# Designing an antibody Fv against a Thermobifida fusca monooxygenase

The target is a monooxygenase from Thermobifida fusca, possibly one domain of it: MGDDEEEYHGTVTAVFDETEVTVTAHLAGHFDPLSGEYRWTGRLVADPELDRLFRQGQRAVLLRTPEGYAGKGELVEVNVWGGYRVRGRGRPPFAVPELSAEEI

The starting Fv, numbered sequentially along each chain, is: VH: EVQLLESGGGLVQPGGSLRLSCAASGFTFSSSDMSWVRQAPGKGLEWVSAIYSGGGRTYYADSVKGRFTISRDNSKNTLYLQMNSLRAEDTAVYYCVKLEIDKDAGGPTYLDSWGRGTTVTVSS VL: QSVLTQPPSVSEAPGQRVTIACSGSSSNIVLGYVSWYQQLPGKAPTLLIYYNDKRASGVSDRFSGSKSGTSASLAISGLQSEDEADYYCAAWDLDEDIIVFGGGTKVTVL

The two are predicted to dock like this:
């Protein structure tokens, strides 16, 4: 019935070279056993400052959550509703339950 | 109370054209995003097109791109679907739908109110 | 097919509970919000459940929605003959950039 995916729906601070933007994000992730790394994806809700940065060519972003997690990501594209698809690998900007050492 | 009333359906030959209209009342049409959803006989629901409240942004399913044009006239509270180059597979009931978009969700969330539908039959 | 997967039909006796599964993916059920629509025979669909588990105005509390991971469920308790209808799940999909539907489930009251 359920799934092993983790999810985050809430506020993030999107950090770019020149500025920070606070936006709402919807993120999900899972451990990918083929690559051996955690993968995560989602969207950042539309924001005029985010739009300006994206039009200026900025793609690399660090997402921080209020809980103190941070993850490196990439802005991929804008959708028809003005939000931005984001994805990343490795440590996500949200909590992931630890796995046993044998499952690493 | 929200009311959506579709019209303009009918029988048309392949390659022909039809224009559907949807008269809206009971809500602020000019602030609402709208959509068309269709249902072929005996089949499920298929999303066809959407239009932003200001009319500047539109979206189309791949199956209708280049053939259908969604539009709206906010001064008349009316949604339209111009259907060109009709094919047999376009045969369906077409529903006018009020689309709920949530800024915190970052896009559409649900299809709030549905019209009664208008039937389009594409046949020789 | 449909982006979301539903069983084609379910049936139960009056007064019983039936559940309808809706299987999707991280791009839709996890990341988006699930909604459910009831289509009575010969009628237009109507909104039943939105935001995963909230009932639309006027909808009986016999209907409930839930989701877990990539799966969502609609439950109908106290099944009645007027519940015979087609039921569709839907969700916002990040990859398709629209609301996507399940194939529909016909509920039959035995």
């Amino acid at each position: 019935m359920g799934d092993d995916e983790e999810e985050y729906h809430g506020t993030v601070t999107a950090v770019f070279d020149e500025t920070e933007v606070t936006v709402t994000a919807h993120l999900a992730g899972h451990f990918d056993p083929l690559s051996g790394e955690y993968r995560w994806t989602g969207r950042l809700v539309a924001d005029p400052e985010l739009d300006r940065l994206f039009r200026q060519g900025q793609r690399a972003v660090l997402l921080r959550t209020p809980e103190g997690y941070a993850g490196k990501g990439e802005l991929v594209e804008v959708n028809v509703w003005g939000g931005y698809r984001v994805r990343g690998r490795g440590r996500p900007p949200f909590a992931v339950p630890e796995l046993s050492a044998e499952e690493i | 109370e929200v009311q959506l009333l579709e019209s303009g359906g009918g029988l048309v030959q392949p390659g022909g054209s039809l224009r559907l209209s949807c008269a809206a009342s009971g809500f602020t049409f000019s602030s609402s995003d709208m959509s068309w959803v269709r249902q072929a006989p005996g089949k499920g629901l298929e999303w066809v097109s959407a239009i932003y409240s200001g009319g500047g942004r539109t979206y189309y399913a791949d199956s209708v791109k280049g053939r259908f044009t969604i539009s709206r006239d906010n001064s008349k509270n009316t949604l339209y679907l111009q259907m060109n180059s009709l094919r047999a597979e376009d045969t369906a009931v077409y529903y006018c739908v009020k689309l709920e978009i949530d800024k915190d969700a970052g896009g559409p969330t649900y299809l709030d109110s549905w019209g009664r539908g208008t039937t389009v039959t594409v046949s020789s | 097919q449909s982006v979301l997967t539903q069983p084609p039909s379910v049936s139960e006796a009056p007064g019983q509970r039936v559940t309808i599964a809706c299987s999707g993916s991280s791009s839709n059920i996890v990341l988006g919000y699930v909604s459910w629509y009831q289509q009575l025979p010969g009628k237009a669909p109507t909104l039943l459940i939105y935001y995963n588990d909230k009932r639309a105005s006027g909808v009986s509390d016999r209907f409930s929605g839930s989701k877990s991971g990539t799966s969502a469920s609609l439950a109908i308790s106290g099944l009645q003959s007027e519940d015979e209808a087609d039921y569709y799940c839907a969700a916002w999909d990040l990859d398709e950039d629209i609301i996507v539907f399940g194939g529909g489930t016909k509920v039959t009251v035995l």

All structures and binding effects here are computed, not measured.

## Trial 1: light Leu94Ile

Problem: How much does moving a methyl branch matter, as in light Leu94Ile in CDR-L3?

Solution: Computed binding goes down sharply, and the starting design remains the baseline. Leucine rests against target Gly42, Arg43 and Arg85, whereas isoleucine yields no reliable model of the complex. Branching nearer the backbone may fit this surface poorly.

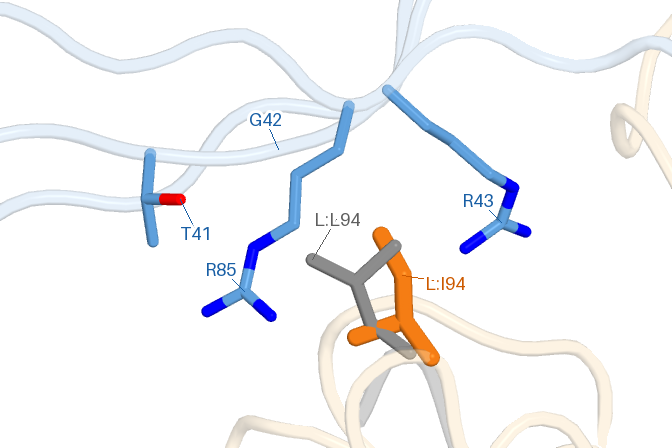
Light Leu94Ile, old side chain gray and new orange, with target Thr41, Gly42, Arg43 and Arg85 in blue. Each close-up shows one of several predicted models, with close polar atoms joined by dashes; the text counts only contacts that most of the models share.

## Trial 2: heavy Ala105Leu

Problem: What does a larger hydrophobic side chain, heavy Ala105Leu, do in CDR-H3?

Solution: It makes a far better predicted binder, which becomes the baseline. Alanine offers a backbone hydrogen bond to target Arg43; leucine instead lies against target His26. Its longer reach probably lets it cover the histidine ring.

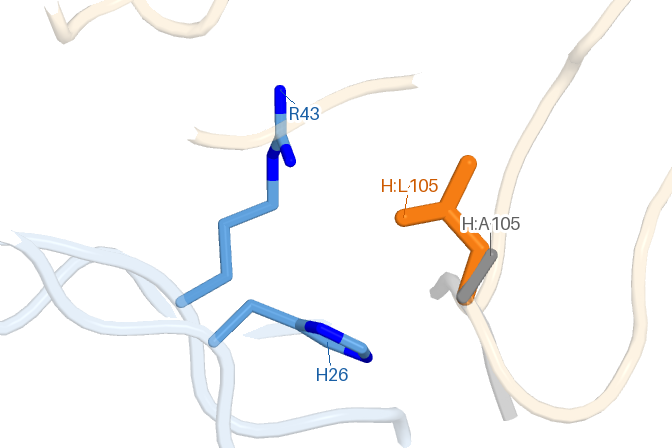
Heavy Ala105Leu with target His26 and Arg43.

## Trial 3: heavy Leu105Val and Pro108Val

Problem: How does CDR-H3 fare with two valines, heavy Leu105Val and Pro108Val?

Solution: The pair badly underperforms in silico and is dropped. In the baseline, leucine meets target His26 and proline meets target Trp81. The variant cannot be placed with confidence, and neither substitution can be singled out here.

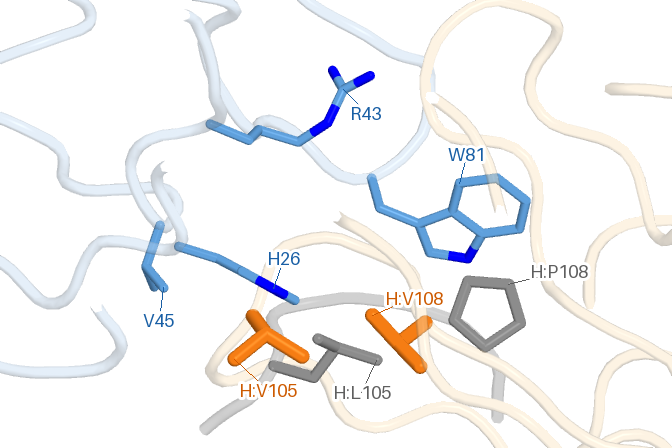
Heavy Leu105Val and Pro108Val with target His26, Arg43, Val45 and Trp81.

## Trial 4: heavy Leu105Val

Problem: What about heavy Leu105Val alone?

Solution: It is inferior by the score, so leucine stays. Packing against target His26 gives way to backbone hydrogen bonds with target His26 and Arg43. Like alanine, valine seems too short, and the backbone bonds apparently do not compensate.

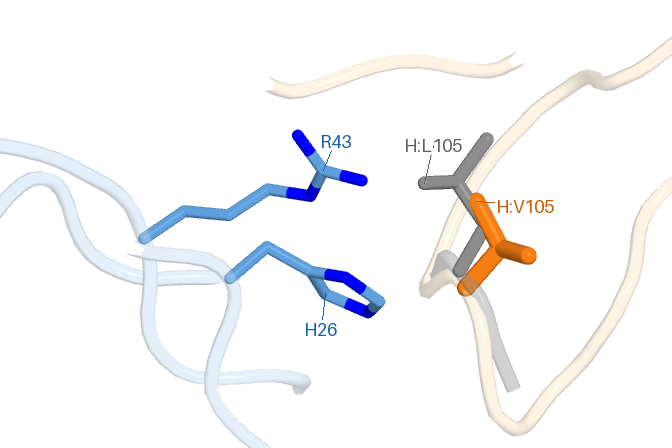
Heavy Leu105Val beside target His26 and Arg43.

## Trial 5: heavy Gly106Ser

Problem: What happens when heavy Gly106Ser adds a small polar side chain to CDR-H3?

Solution: The calculation strongly disfavors it, and glycine is retained. Glycine only grazes target Val45 and Trp81, yet serine leaves the binding mode uncertain. The loop may depend on backbone angles that glycine adopts most easily.

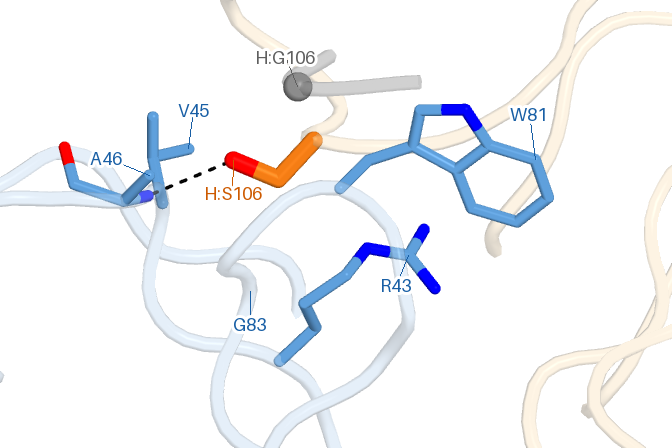
Heavy Gly106Ser with target Arg43, Val45 and Trp81.

## Trial 6: heavy Gly107Tyr

Problem: How does the neighboring position respond to an aromatic ring, heavy Gly107Tyr?

Solution: Computed binding falls steeply; the baseline stands. Glycine brushes target Trp81, while tyrosine gives no dependable complex. The ring might crowd the loop or alter its turn.

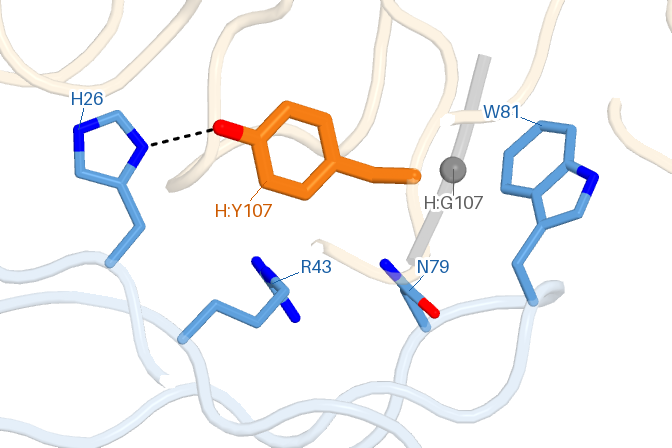
Heavy Gly107Tyr with target His26, Arg43, Asn79 and Trp81.

## Trial 7: heavy Pro108Leu

Problem: Does freeing the CDR-H3 backbone with heavy Pro108Leu help or hurt?

Solution: The variant is a much poorer predicted binder, so proline stays. Proline sits against target Trp81, and no convincing arrangement emerges with leucine. Since both are nonpolar, proline's shape or rigidity is probably what counts.

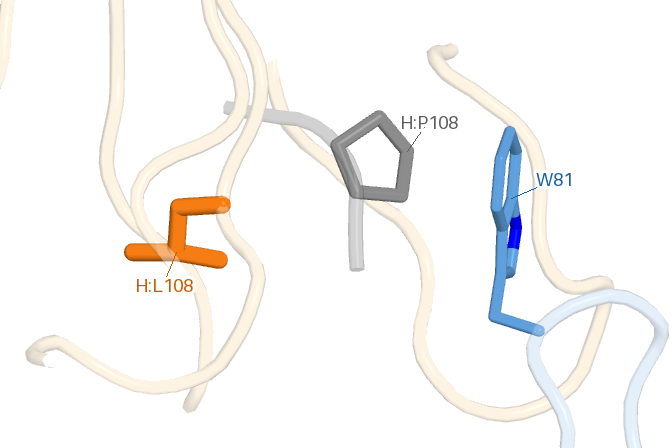
Heavy Pro108Leu, overlaid on the baseline pose, with target Trp81.

## Trial 8: heavy Tyr52Thr and light Asp95Glu

Problem: What follows from combining heavy Tyr52Thr in CDR-H2 with light Asp95Glu in CDR-L3?

Solution: Computed binding goes up, and both substitutions enter the baseline. Tyrosine has no stable target contact, and threonine only skims target Val80. Aspartate forms a salt bridge with target Arg85, which glutamate hardly contacts.

Elsewhere, heavy Asp33 gains a hydrogen bond to target Trp81 and heavy Arg57 settles against target Val80. Light Asp97 loses its packing on that valine and its backbone bond to that tryptophan. The smaller threonine may let the heavy chain approach more closely, but neither substitution is tested alone.

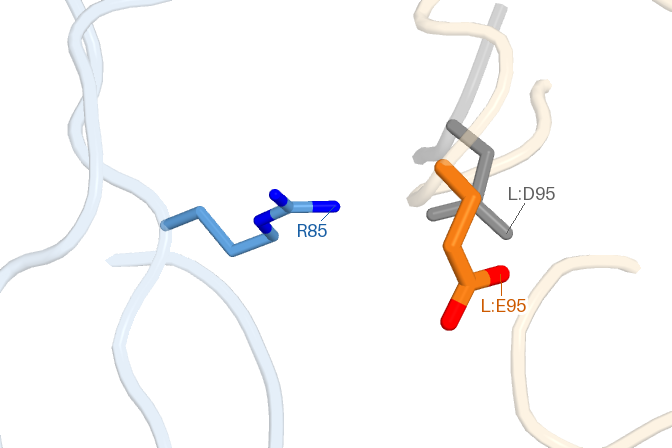
Light Asp95Glu with target Arg85.

## Trial 9: heavy Asp104Ser and Leu105Ser

Problem: What do two serines, heavy Asp104Ser and Leu105Ser, do in CDR-H3?

Solution: The result is far inferior by the score and is set aside. Heavy position 104 keeps its backbone bond to target His26 but loses its hydrogen bond to target His9. Heavy Ser105 merely grazes target His26 and Val45. Light Val30 trades packing on target Glu5 for a backbone bond to target His9. Losing the carboxylate, the leucine surface or both could explain the decline.

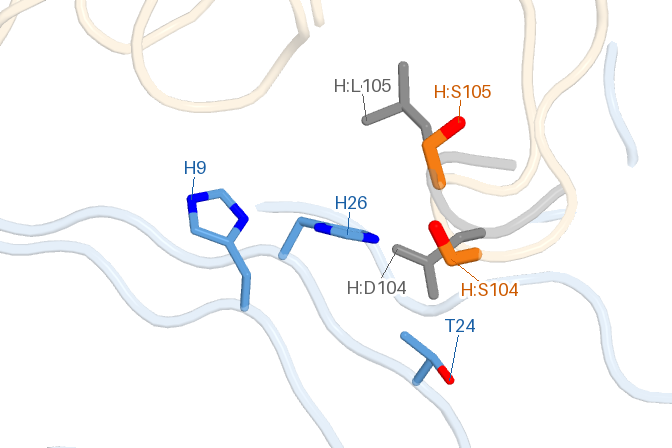
Heavy Asp104Ser and Leu105Ser with target His9, Thr24 and His26.

## Trial 10: light Asp93Trp

Problem: What comes of exchanging charge for bulk in CDR-L3 with light Asp93Trp?

Solution: It underperforms in silico and is not kept. Aspartate scarcely meets target Arg43, whereas tryptophan bonds to it through the backbone. Heavy Asp33, Thr52 and Leu99 gain packing against target Trp81, but heavy Asp33 loses its hydrogen bond there and light Val30 loses its packing on target Glu5. These losses may outweigh the gains.

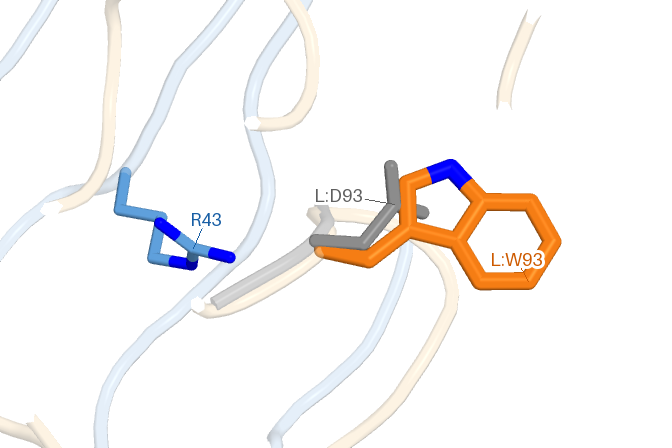
Light Asp93Trp with target Arg43.

## Trial 11: heavy Pro108Tyr and light Val30Trp

Problem: How do two aromatics fare, heavy Pro108Tyr in CDR-H3 and light Val30Trp in CDR-L1?

Solution: They are heavily disfavored by the calculation, leaving the baseline unchanged. Proline contacts target Trp81 and valine lies along target Glu5 and Glu7; the variant has no trustworthy placement. Trial 7 suggests that losing proline could suffice, so the tryptophan's effect is unknown.

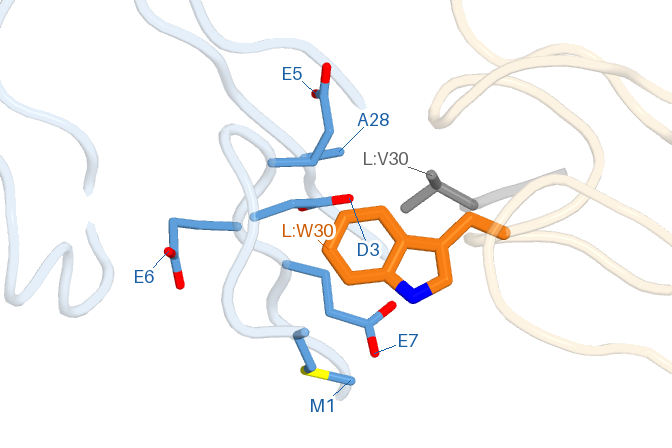
Light Val30Trp with target Glu5, Glu6, Glu7 and Ala28.

## Trial 12: heavy Gly106Asn and light Asp97Gly

Problem: What if CDR-H3 loses a glycine through heavy Gly106Asn while CDR-L3 gains one through light Asp97Gly?

Solution: Computed binding drops greatly, and neither is adopted. Asparagine engages the target more than glycine does, packing against Val45 and Gly83 and hydrogen bonding to Ala46, Asn79 and Trp81. Light position 97, however, gives up packing on target Asn79 and a bond to the target Val80 backbone.

Light Leu31 gains contacts, but heavy Leu105 shifts from target His26 to Arg43, heavy Asp104 loses its backbone bond to target His26, and light Trp92 stops packing against target Trp81. The new contacts seem to come at the expense of more useful ones.

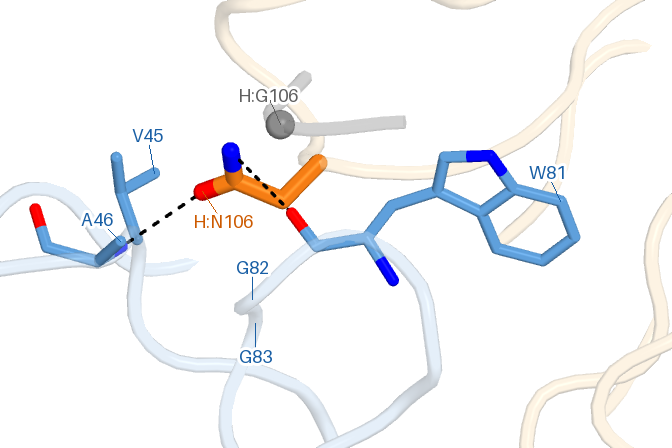
Heavy Gly106Asn with target Val45, Ala46, Trp81 and Gly83.

## Trial 13: heavy Thr52Ser and light Val30Leu

Problem: What is the effect of two conservative substitutions, heavy Thr52Ser in CDR-H2 and light Val30Leu in CDR-L1?

Solution: They give a far poorer predicted binder, and the baseline holds. Threonine lightly touches target Val80, and valine rests on target Glu5 and Glu7. The variant's pose is too uncertain for contacts to explain the loss.

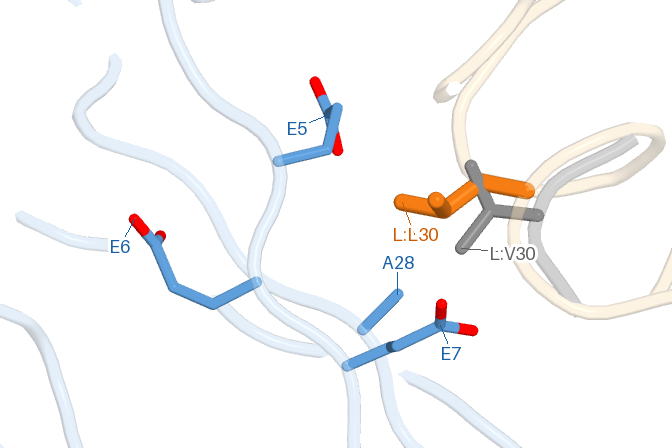
Light Val30Leu, overlaid on the baseline pose, with target Glu5, Glu6, Glu7 and Ala28.

## Trial 14: heavy Arg57Phe and light Trp92Phe

Problem: How does phenylalanine serve in CDR-H2 and CDR-L3, as heavy Arg57Phe and light Trp92Phe?

Solution: By the score the pair is much inferior, and it is discarded. Heavy Phe57 still covers target Val80 but cannot donate arginine's hydrogen bonds to the target backbone at Asn79 and Val80. Light Phe92 keeps target Trp81 but loses target Arg43. Among other shifts, light Leu94 stops packing on target Thr41 and Arg85. Each phenylalanine appears to do only part of its predecessor's job.

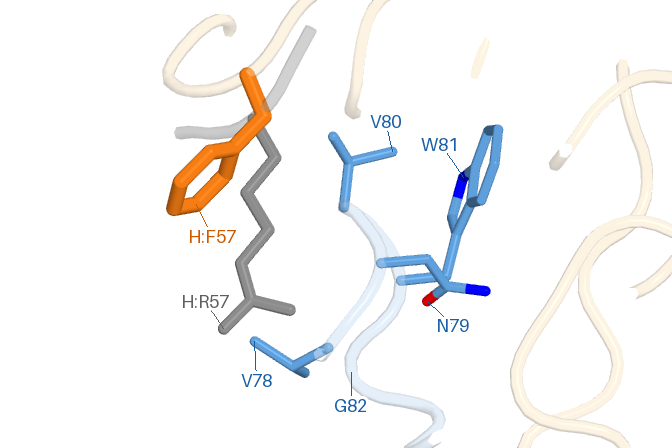
Heavy Arg57Phe with target Asn79, Val80 and Trp81.

## Trial 15: heavy Arg57Asp and light Trp92Gln

Problem: And with polar replacements at those positions, heavy Arg57Asp and light Trp92Gln?

Solution: This variant underperforms by a wide margin in silico, so arginine and tryptophan remain. Aspartate loses the bonds to the target backbone and hardly reaches target Val80. Glutamine hydrogen bonds to target Arg43 but lacks tryptophan's packing there and on target Trp81. Light Asp97 also ends up near target Glu77, where like charges may repel.

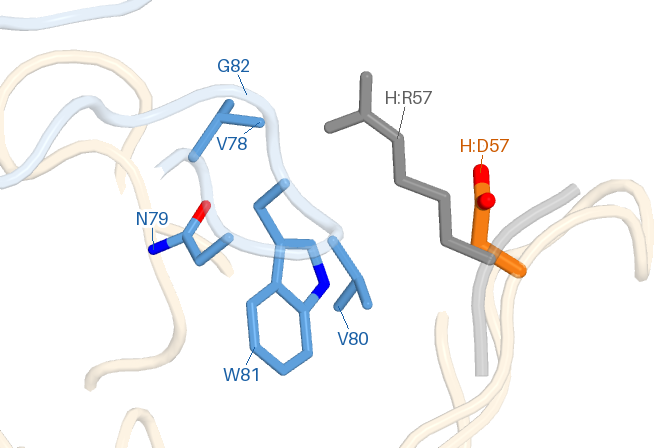
Heavy Arg57Asp with target Asn79, Val80 and Trp81.

## Trial 16: heavy Leu99Met and Gly106Phe

Problem: What do heavy Leu99Met and Gly106Phe do together in CDR-H3?

Solution: The calculation strongly disfavors them, and the baseline is kept. Both original residues make only glancing contact with target Trp81, as glycine does with target Val45. No credible complex emerges for the variant. Losing glycine is a plausible cause given trial 5, though methionine is not tested separately.

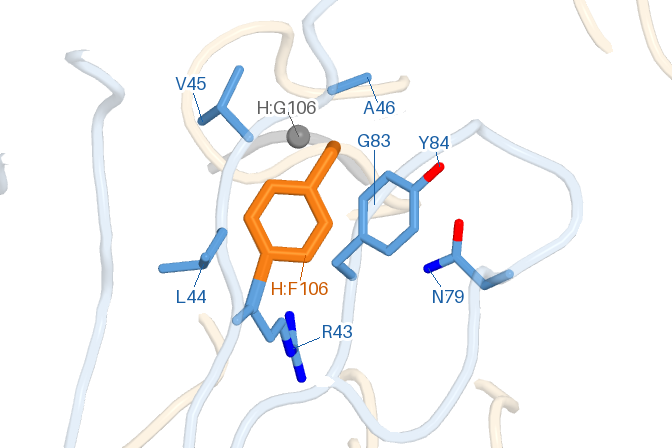
Heavy Gly106Phe with target Arg43, Val45, Asn79 and Gly83.

## What the target wants

The best design comes from trial 8 and carries heavy Tyr52Thr, heavy Ala105Leu and light Asp95Glu. It is a far better predicted binder than the start, with a confidently modelled interface.

Its sequence is: VH: EVQLLESGGGLVQPGGSLRLSCAASGFTFSSSDMSWVRQAPGKGLEWVSAITSGGGRTYYADSVKGRFTISRDNSKNTLYLQMNSLRAEDTAVYYCVKLEIDKDLGGPTYLDSWGRGTTVTVSS VL: QSVLTQPPSVSEAPGQRVTIACSGSSSNIVLGYVSWYQQLPGKAPTLLIYYNDKRASGVSDRFSGSKSGTSASLAISGLQSEDEADYYCAAWDLEEDIIVFGGGTKVTVL

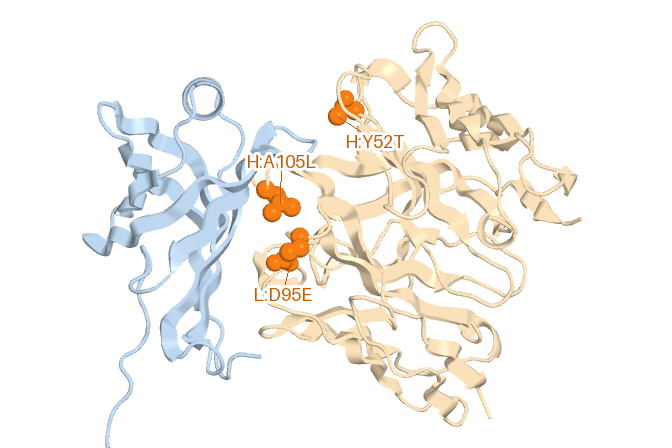
The final complex, with the target pale blue, the binder pale orange and side chains that differ from the start as orange spheres.

The predictions favor well-fitted nonpolar side chains against the target's strands. The clearest cases are heavy Leu105 on target His26 and light Leu94 across target Thr41 to Arg43 and Arg85. Light Val30 and Leu31 extend this surface, though their individual contributions are untested. Target Trp81 is surrounded by heavy Ile101, heavy Pro108 and light Trp92, whose broad ring also reaches target Arg43.

The favored design also supplies hydrogen bonding partners: heavy Asp33 for target Trp81, heavy Asp104 for target His9, and heavy Arg57 and light Asp97 for the target backbone around Val80. Support for these comes only from modelled contacts and paired substitutions. Heavy Thr52 and light Glu95 are favored as a pair, even without the salt bridge to target Arg85.

The predictions argue against replacing heavy Gly106, Gly107 or Pro108, shortening heavy Leu105, putting isoleucine at light 94 or tryptophan at light 93, and adding contacts that displace those already made with target His26 and Trp81.